User: The target is a bacteriocin immunity protein from Lactobacillales.

Target sequence: MGKLKWFSGGKERKVDASLLIEELLIDLKDDSTKKPLEEVLMHFKEELKLGKSSTPFILSRFNLAVSKVLKDNQISLTDSQTEALKKIRDLSHIRYGF

Starting binder: SAVEELTRQYQQKIAKLFREYQEVVDQAKEPFPEDSKEFKGHIRIFTKNFIALVRMETAYFLKVLREILANQ

Co-folded model of the target and the binder:
């Protein structure tokens, strides 16, 4: 069980990130002021589904894209949206030691 | 041989991880200057993840290699 996780590159992480992205997409529905963020979320939902890269690197690129889109469009997030993105960011980290 | 095929698979996995690392580093240069706090923060995480993934693949490679050699 544990050694299969090593080869999957974090399958559990992929499922958790996909669910958090979907929650964000639902929360952003009909908010046209945050359309650029919605587009990033949809793109990376597809990347996670396809799984052509390791999940930590997909999420690393996601974090870069989100940082850029929020800055470029001066988007302010609700507390709920901020917390969801923080959880996704935490999933991109491989923890030391254990 | 089983050893040769295992080694080839390991080398391909490591090469893929290195390409993915290079890609995220290159992508981080687009929105952030290389001397910025934002760039350095992202690179630190990418580098930690890369090292961890290489260590995991290497440990698995050595484990399977030992099993093959023990069954000869």
């Amino acid at each position: 069980m544990g050694k299969l996780k090593w080869f999957s590159g974090g399958k559990e992480r992929k499922v958790d990130a996909s669910l958090l992205i979907e929650e964000l997409l639902i929360d952003l529905k009909d908010d046209s002021t945050k359309k650029p963020l919605e587009e990033v979320l949809m793109h990376f939902k597809e990347e996670l589904k396809l799984g052509k890269s390791s999940t930590p690197f997909i999420l690393s690129r996601f974090n870069l894209a989100v940082s850029k889109v929020l800055k470029d469009n001066q988007i302010s997030l609700t507390d709920s949206q901020t917390e969801a993105l923080k959880k996704i960011r935490d999933l991109s980290h491989i923890r030391y030691g254990f | 041989s089983a050893v040769e095929e295992l080694t080839r698979q390991y080398q391909q996995k490591i090469a893929k991880l290195f390409r993915e690392y290079q890609e995220v580093v290159d992508q981080a240069k687009e929105p952030f200057p290389e001397d910025s706090k934002e760039f350095k923060g992202h690179i630190r995480i990418f580098t930690k993840n890369f090292i961890a993934l290489v260590r995991m693949e290497t440990a698995y490679f050595l484990k399977v290699l030992r099993e093959i050699l023990a069954n000869q």

Advisor: All structures and effects on binding here are computed predictions, not measurements.

User: What does the binder mutation Q12E do?

Advisor: Q12E leaves predicted binding about the same, so the start remains the running best. It puts a negative charge on helix 1, but neither version docks reliably enough to assign contacts.

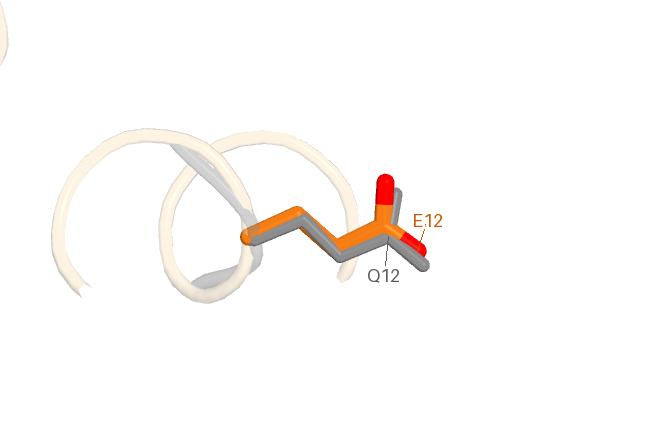
Q12E, with the old side chain gray and the new one orange; target residues, blue in close-ups, are too distant to appear here. Throughout, dashed lines are the polar contacts of just the one model drawn; the text follows the consensus of the predictions, so the two can differ.

User: And K16T?

Advisor: K16T ranks about level and is not kept. The short threonine replacing lysine on helix 1 finds no consistent partner on the target.

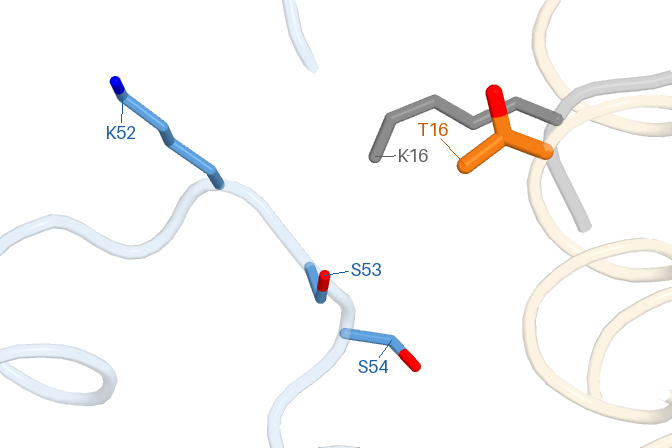
K16T with target Lys52, Ser53 and Ser54.

User: What about H42K/I45N/N49H/A52S?

Advisor: H42K/I45N/N49H/A52S is predicted to diminish binding. It makes helix 2 more polar overall, but there is no dependable binding geometry, and no single mutation can be blamed.

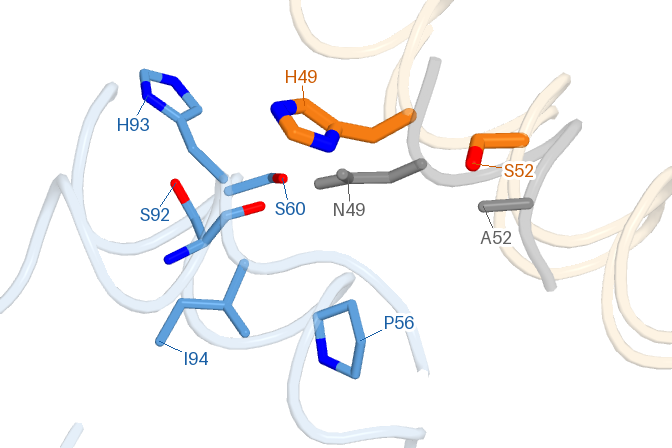
N49H/A52S with target Pro56, Ser60, Ser92, His93 and Ile94.

User: How does A28I fare?

Advisor: A28I ranks lower than the start. It adds branched hydrophobic bulk to helix 1, but the binder's placement stays uncertain, so contacts cannot explain the drop.

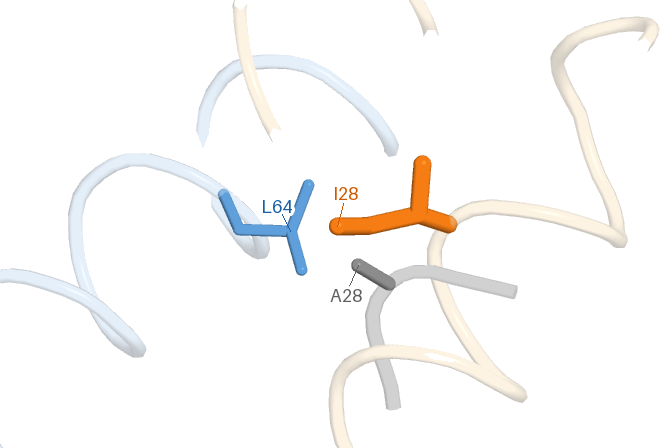
A28I with target Leu64.

User: And Y60F?

Advisor: Y60F leaves predicted affinity essentially unchanged and is set aside. The ring on helix 2 loses its hydroxyl, and docking remains unresolved.

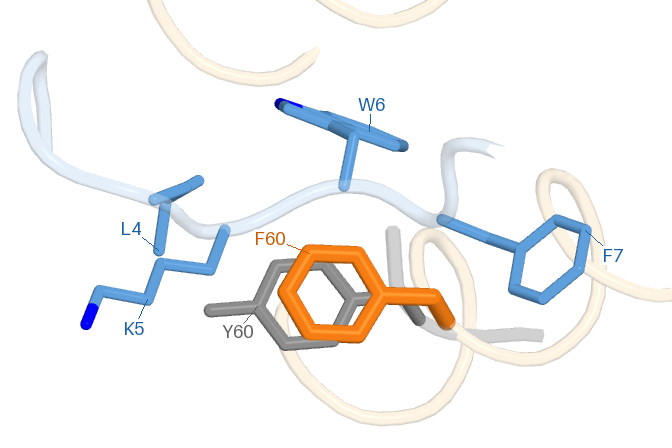
Y60F with target Leu4, Lys5, Trp6 and Phe7.

User: What does H42I do?

Advisor: H42I is expected to hurt. A polar ring on helix 2 becomes a branched hydrocarbon, again without a trustworthy complex to show why that matters.

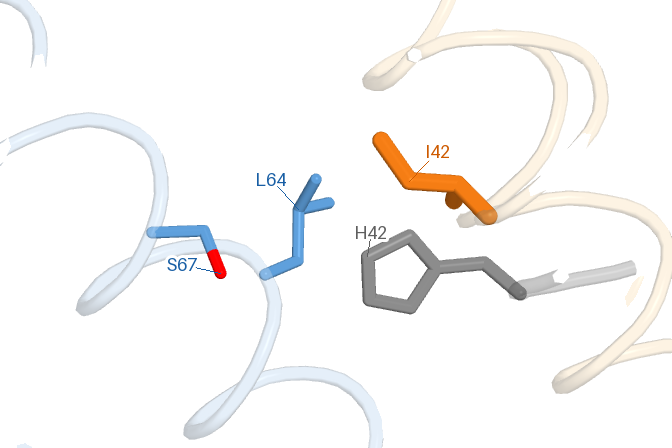
H42I with target Leu64 and Ser67.

User: What about E57N?

Advisor: E57N is predicted to boost binding greatly and becomes the running best. The binder now takes a defined position, with Asn57 on helix 2 resting against target Trp6 and Phe7 and hydrogen-bonding to the Phe7 backbone. A neutral amide probably suits these aromatic surroundings better than glutamate, whose charge is costly to bury, and it can donate hydrogen bonds as well as accept them.

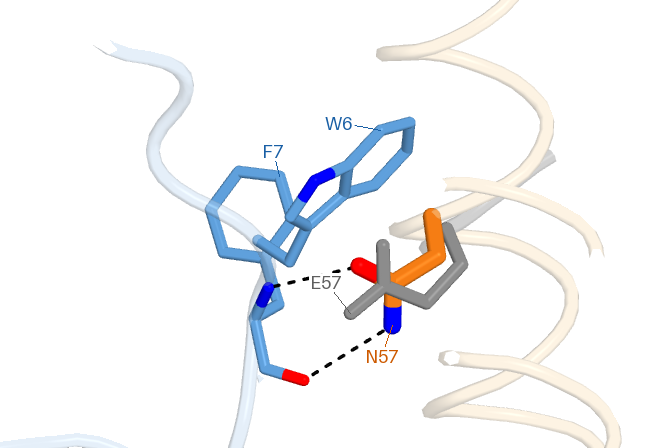
E57N with target Trp6 and Phe7.

User: With Asn57 in place, how does Q9R/K16A/F46R/Y60Q fare?

Advisor: Predicted affinity decreases sharply with Q9R/K16A/F46R/Y60Q, and the defined docking is lost. In the running best, Gln9 touches target Leu4 and hydrogen-bonds to Trp6, while binder Lys16 bonds to the backbone of target Lys52. Binder Phe46 covers target Ser60 and Leu64, and binder Tyr60 lies along target Leu4 through Phe7, bonding to the Lys5 backbone. All four change together, so their individual costs are unknown.

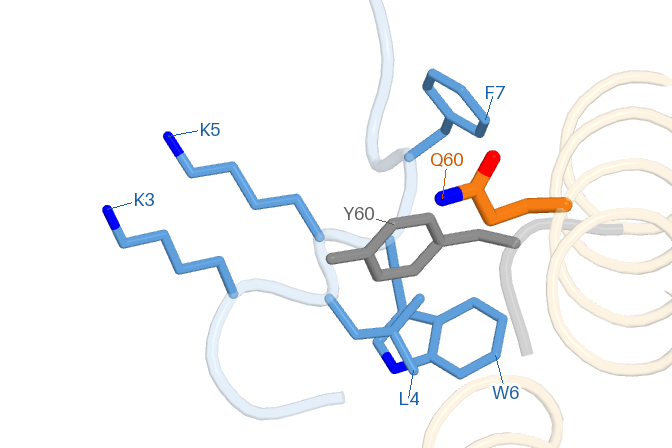
Y60Q with target Lys3 through Phe7.

User: And Q9I alone?

Advisor: The Q9I variant is predicted to bind more weakly. Isoleucine on helix 1 still meets target Trp6 but loses the hydrogen bond to it and the contact with target Leu4. Binder Lys13 also loses its bonds to target Phe7 and Ser8. A few contacts form elsewhere, but glutamine's polar tip seems the better match for this loop.

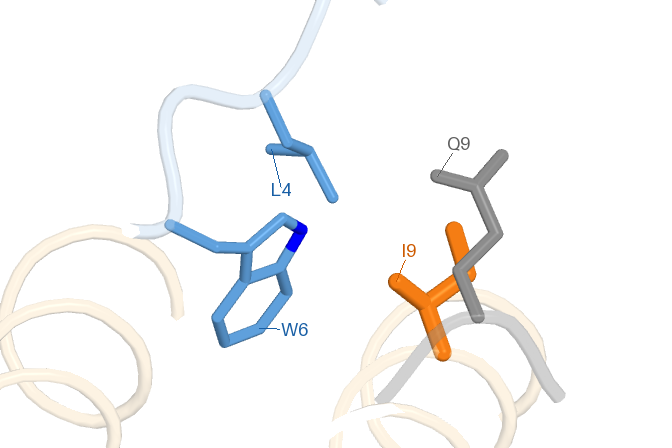
Q9I with target Leu4 and Trp6.

User: What does N57W do?

Advisor: N57W ranks lower, so Asn57 stays. Tryptophan keeps the contact with target Trp6 and the bond to the Phe7 backbone, but no longer packs against Phe7, and binder Lys13 again loses its hydrogen bonds. The large ring may fit this loop less well than a compact amide.

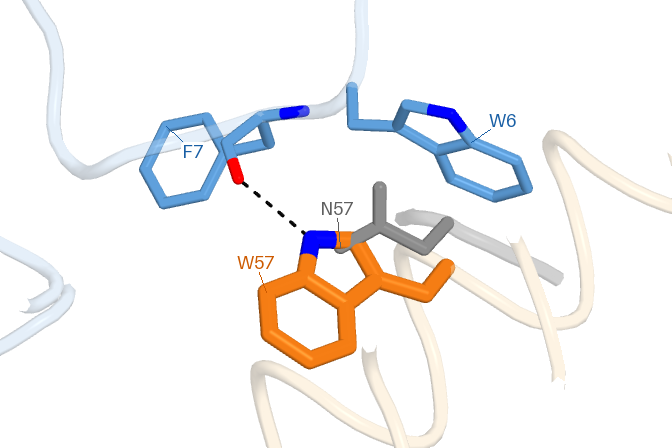
N57W with target Trp6 and Phe7.

User: How about Q27M?

Advisor: Q27M is predicted to diminish binding and is not kept at this step. Glutamine on helix 1 touches target Arg61, while methionine also reaches Leu64 and Ala65. However, binder Glu20, Tyr21 and Glu23 lose packing against target Ser53, Phe57 and Arg61, respectively, which may outweigh the contacts gained here and elsewhere.

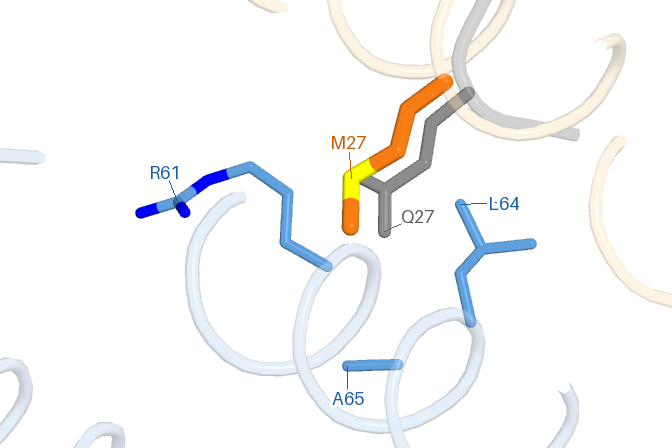
Q27M with target Arg61, Leu64 and Ala65.

User: And L53V?

Advisor: L53V is expected to hurt. Leucine on helix 2 spans target Ser8, Phe57 and Ile94, whereas valine meets only target Phe7. The shorter side chain probably cannot bridge these separate stretches of the target, and valine is also less favorable in helices.

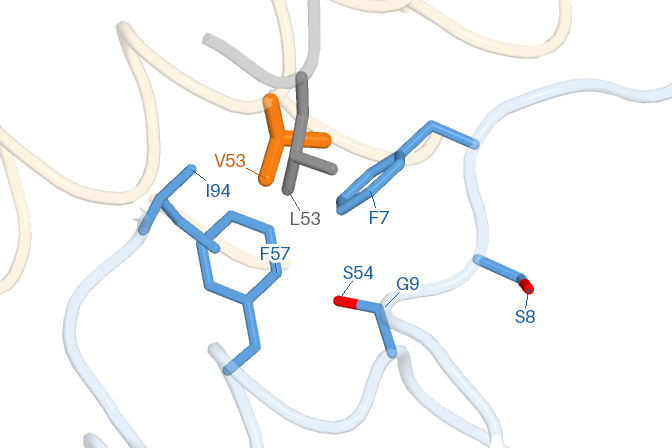
L53V with target Phe7, Ser8, Phe57 and Ile94.

User: What happens with L17H/E20Q/E23I/V24A?

Advisor: L17H/E20Q/E23I/V24A is predicted to bind far more weakly, with no reliable placement. Beforehand, on helix 1, Leu17 grazes target Ser54 and Phe57, and Glu20 packs against target Ser53 and Phe57 while hydrogen-bonding to Ser54. Binder Glu23 forms a salt bridge with target Arg61, and binder Val24 sits against target Phe57, Ser60 and Arg61. Disturbing polar and hydrophobic contacts together likely undoes this patch, though no mutation is isolated.

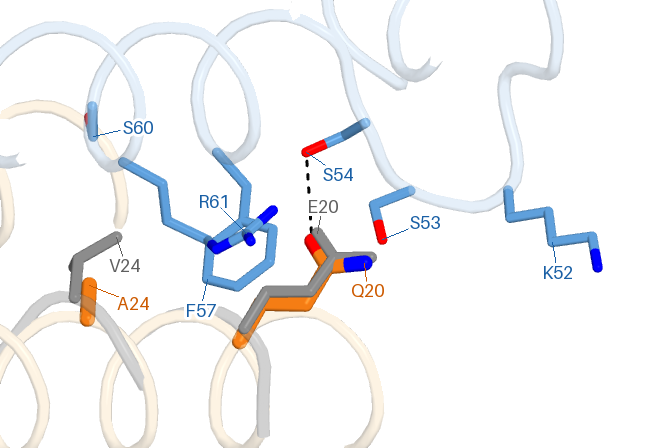
E20Q/V24A with target Ser53, Ser54, Phe57, Ser60 and Arg61.

User: What about F46A?

Advisor: Predicted affinity increases greatly with F46A, which joins E57N in the running best. Phenylalanine on helix 2 lies against target Ser60 and Leu64, while alanine only brushes target Phe57 and Ser60. Binder His42, Asn49 and Leu53 gain contacts with target Asn63, Pro56 and Phe7, respectively, although binder Val24 loses target Arg61. Removing the ring plausibly lets the rest of the helix settle against the target.

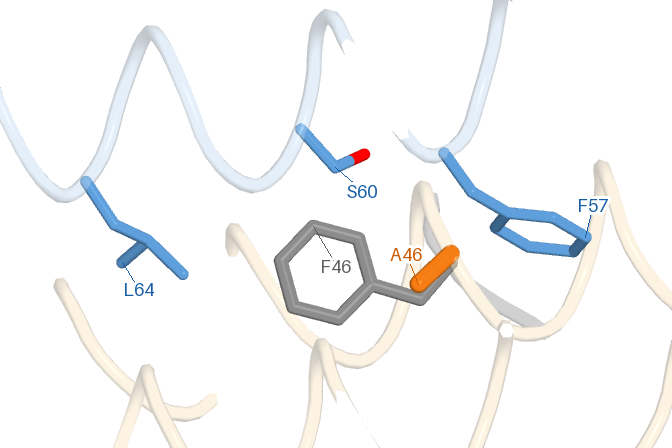
F46A with target Phe57, Ser60 and Leu64.

User: On that background, what does Q12E/Q27M/P31V/F50L do?

Advisor: Q12E/Q27M/P31V/F50L is predicted to bind more tightly, and all four mutations are carried forward. Position 12 has no stable target contact before or after. Met27 gives up glutamine's bond to the backbone of target Arg61, still packs against Arg61 and Leu64, and adds Ala65. Val31 keeps proline's contact with target Lys68 and adds Leu64. On helix 2, Leu50 meets target Phe57, as phenylalanine does.

Fuller hydrophobic cover around target Leu64, or removing a proline from the end of helix 1, could contribute. None can be credited alone, and Q27M by itself ranks lower on the earlier background.

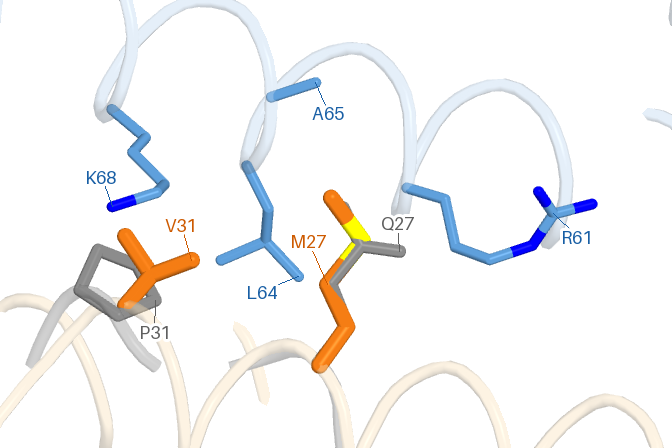
Q27M/P31V with target Arg61, Leu64, Ala65 and Lys68.

User: And K13V?

Advisor: K13V makes little difference to predicted binding, so Lys13 stays. Valine on helix 1 retains the contact with target Trp6 but loses the hydrogen bonds to target Ser8 and the Phe7 backbone. Those bonds seem dispensable here, which cautions against blaming their loss for the Q9I and N57W outcomes.

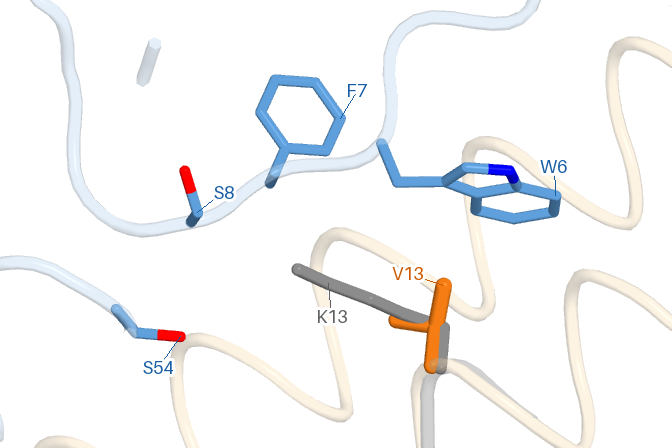
K13V with target Trp6, Phe7, Ser8 and Ser54.

User: How does A52Q fare?

Advisor: A52Q ranks about the same and is not kept. Alanine on helix 2 touches target Ile94, and glutamine also reaches target Tyr96, with no evident benefit from the extra contact.

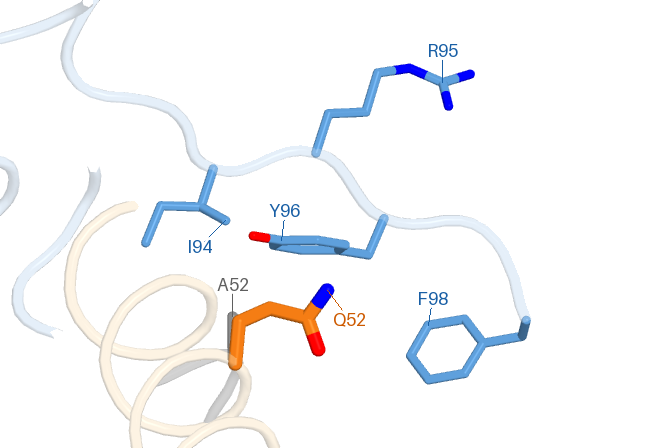
A52Q with target Ile94, Arg95, Tyr96 and Phe98.

User: Which design is best overall?

Advisor: The variant carrying Q12E/Q27M/P31V/F46A/F50L/E57N, which is predicted to bind far more tightly than the start.

Its sequence: SAVEELTRQYQEKIAKLFREYQEVVDMAKEVFPEDSKEFKGHIRIATKNLIALVRMNTAYFLKVLREILANQ

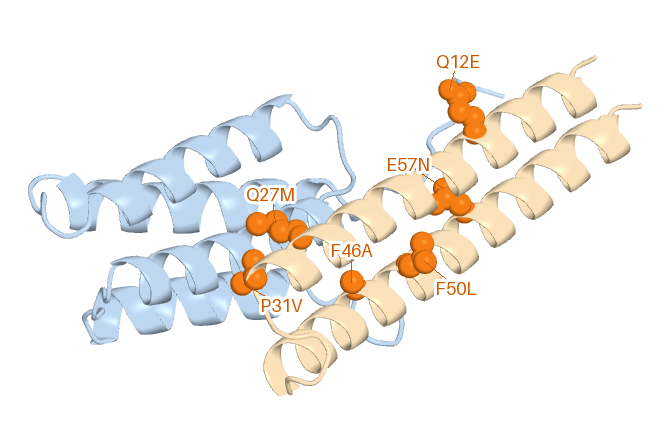
The final complex, with the target pale blue, the binder pale orange and the side chains that differ from the start as orange spheres.

User: What does this target want from a binder?

Advisor: At the target's Leu4 to Ser8 loop, the predictions favor neutral amides that both pack and hydrogen-bond: binder Asn57 above all, and Gln9, with Tyr60 lying alongside. In the center, they favor leucine at binder position 53, long enough to join target Ser8, Phe57 and Ile94, and a small alanine at 46.

Along the target's helix, binder Tyr21, Val24 and Leu50 surround target Phe57, while binder Met27, Ala28, Val31, Phe32 and His42 cover target Leu64. Binder Glu20 bonds to target Ser54, and binder Asn49 to the backbones of target Ser92 and Ile94. Most of these preferences rest on modelled contacts or grouped mutations, so they are less certain.

The predictions disfavor glutamate or tryptophan at binder position 57, phenylalanine at 46, valine at 53, isoleucine at 9, and wholesale changes to the patch from 17 to 24. They favor side chains that fit their surroundings over those that simply touch more of the target.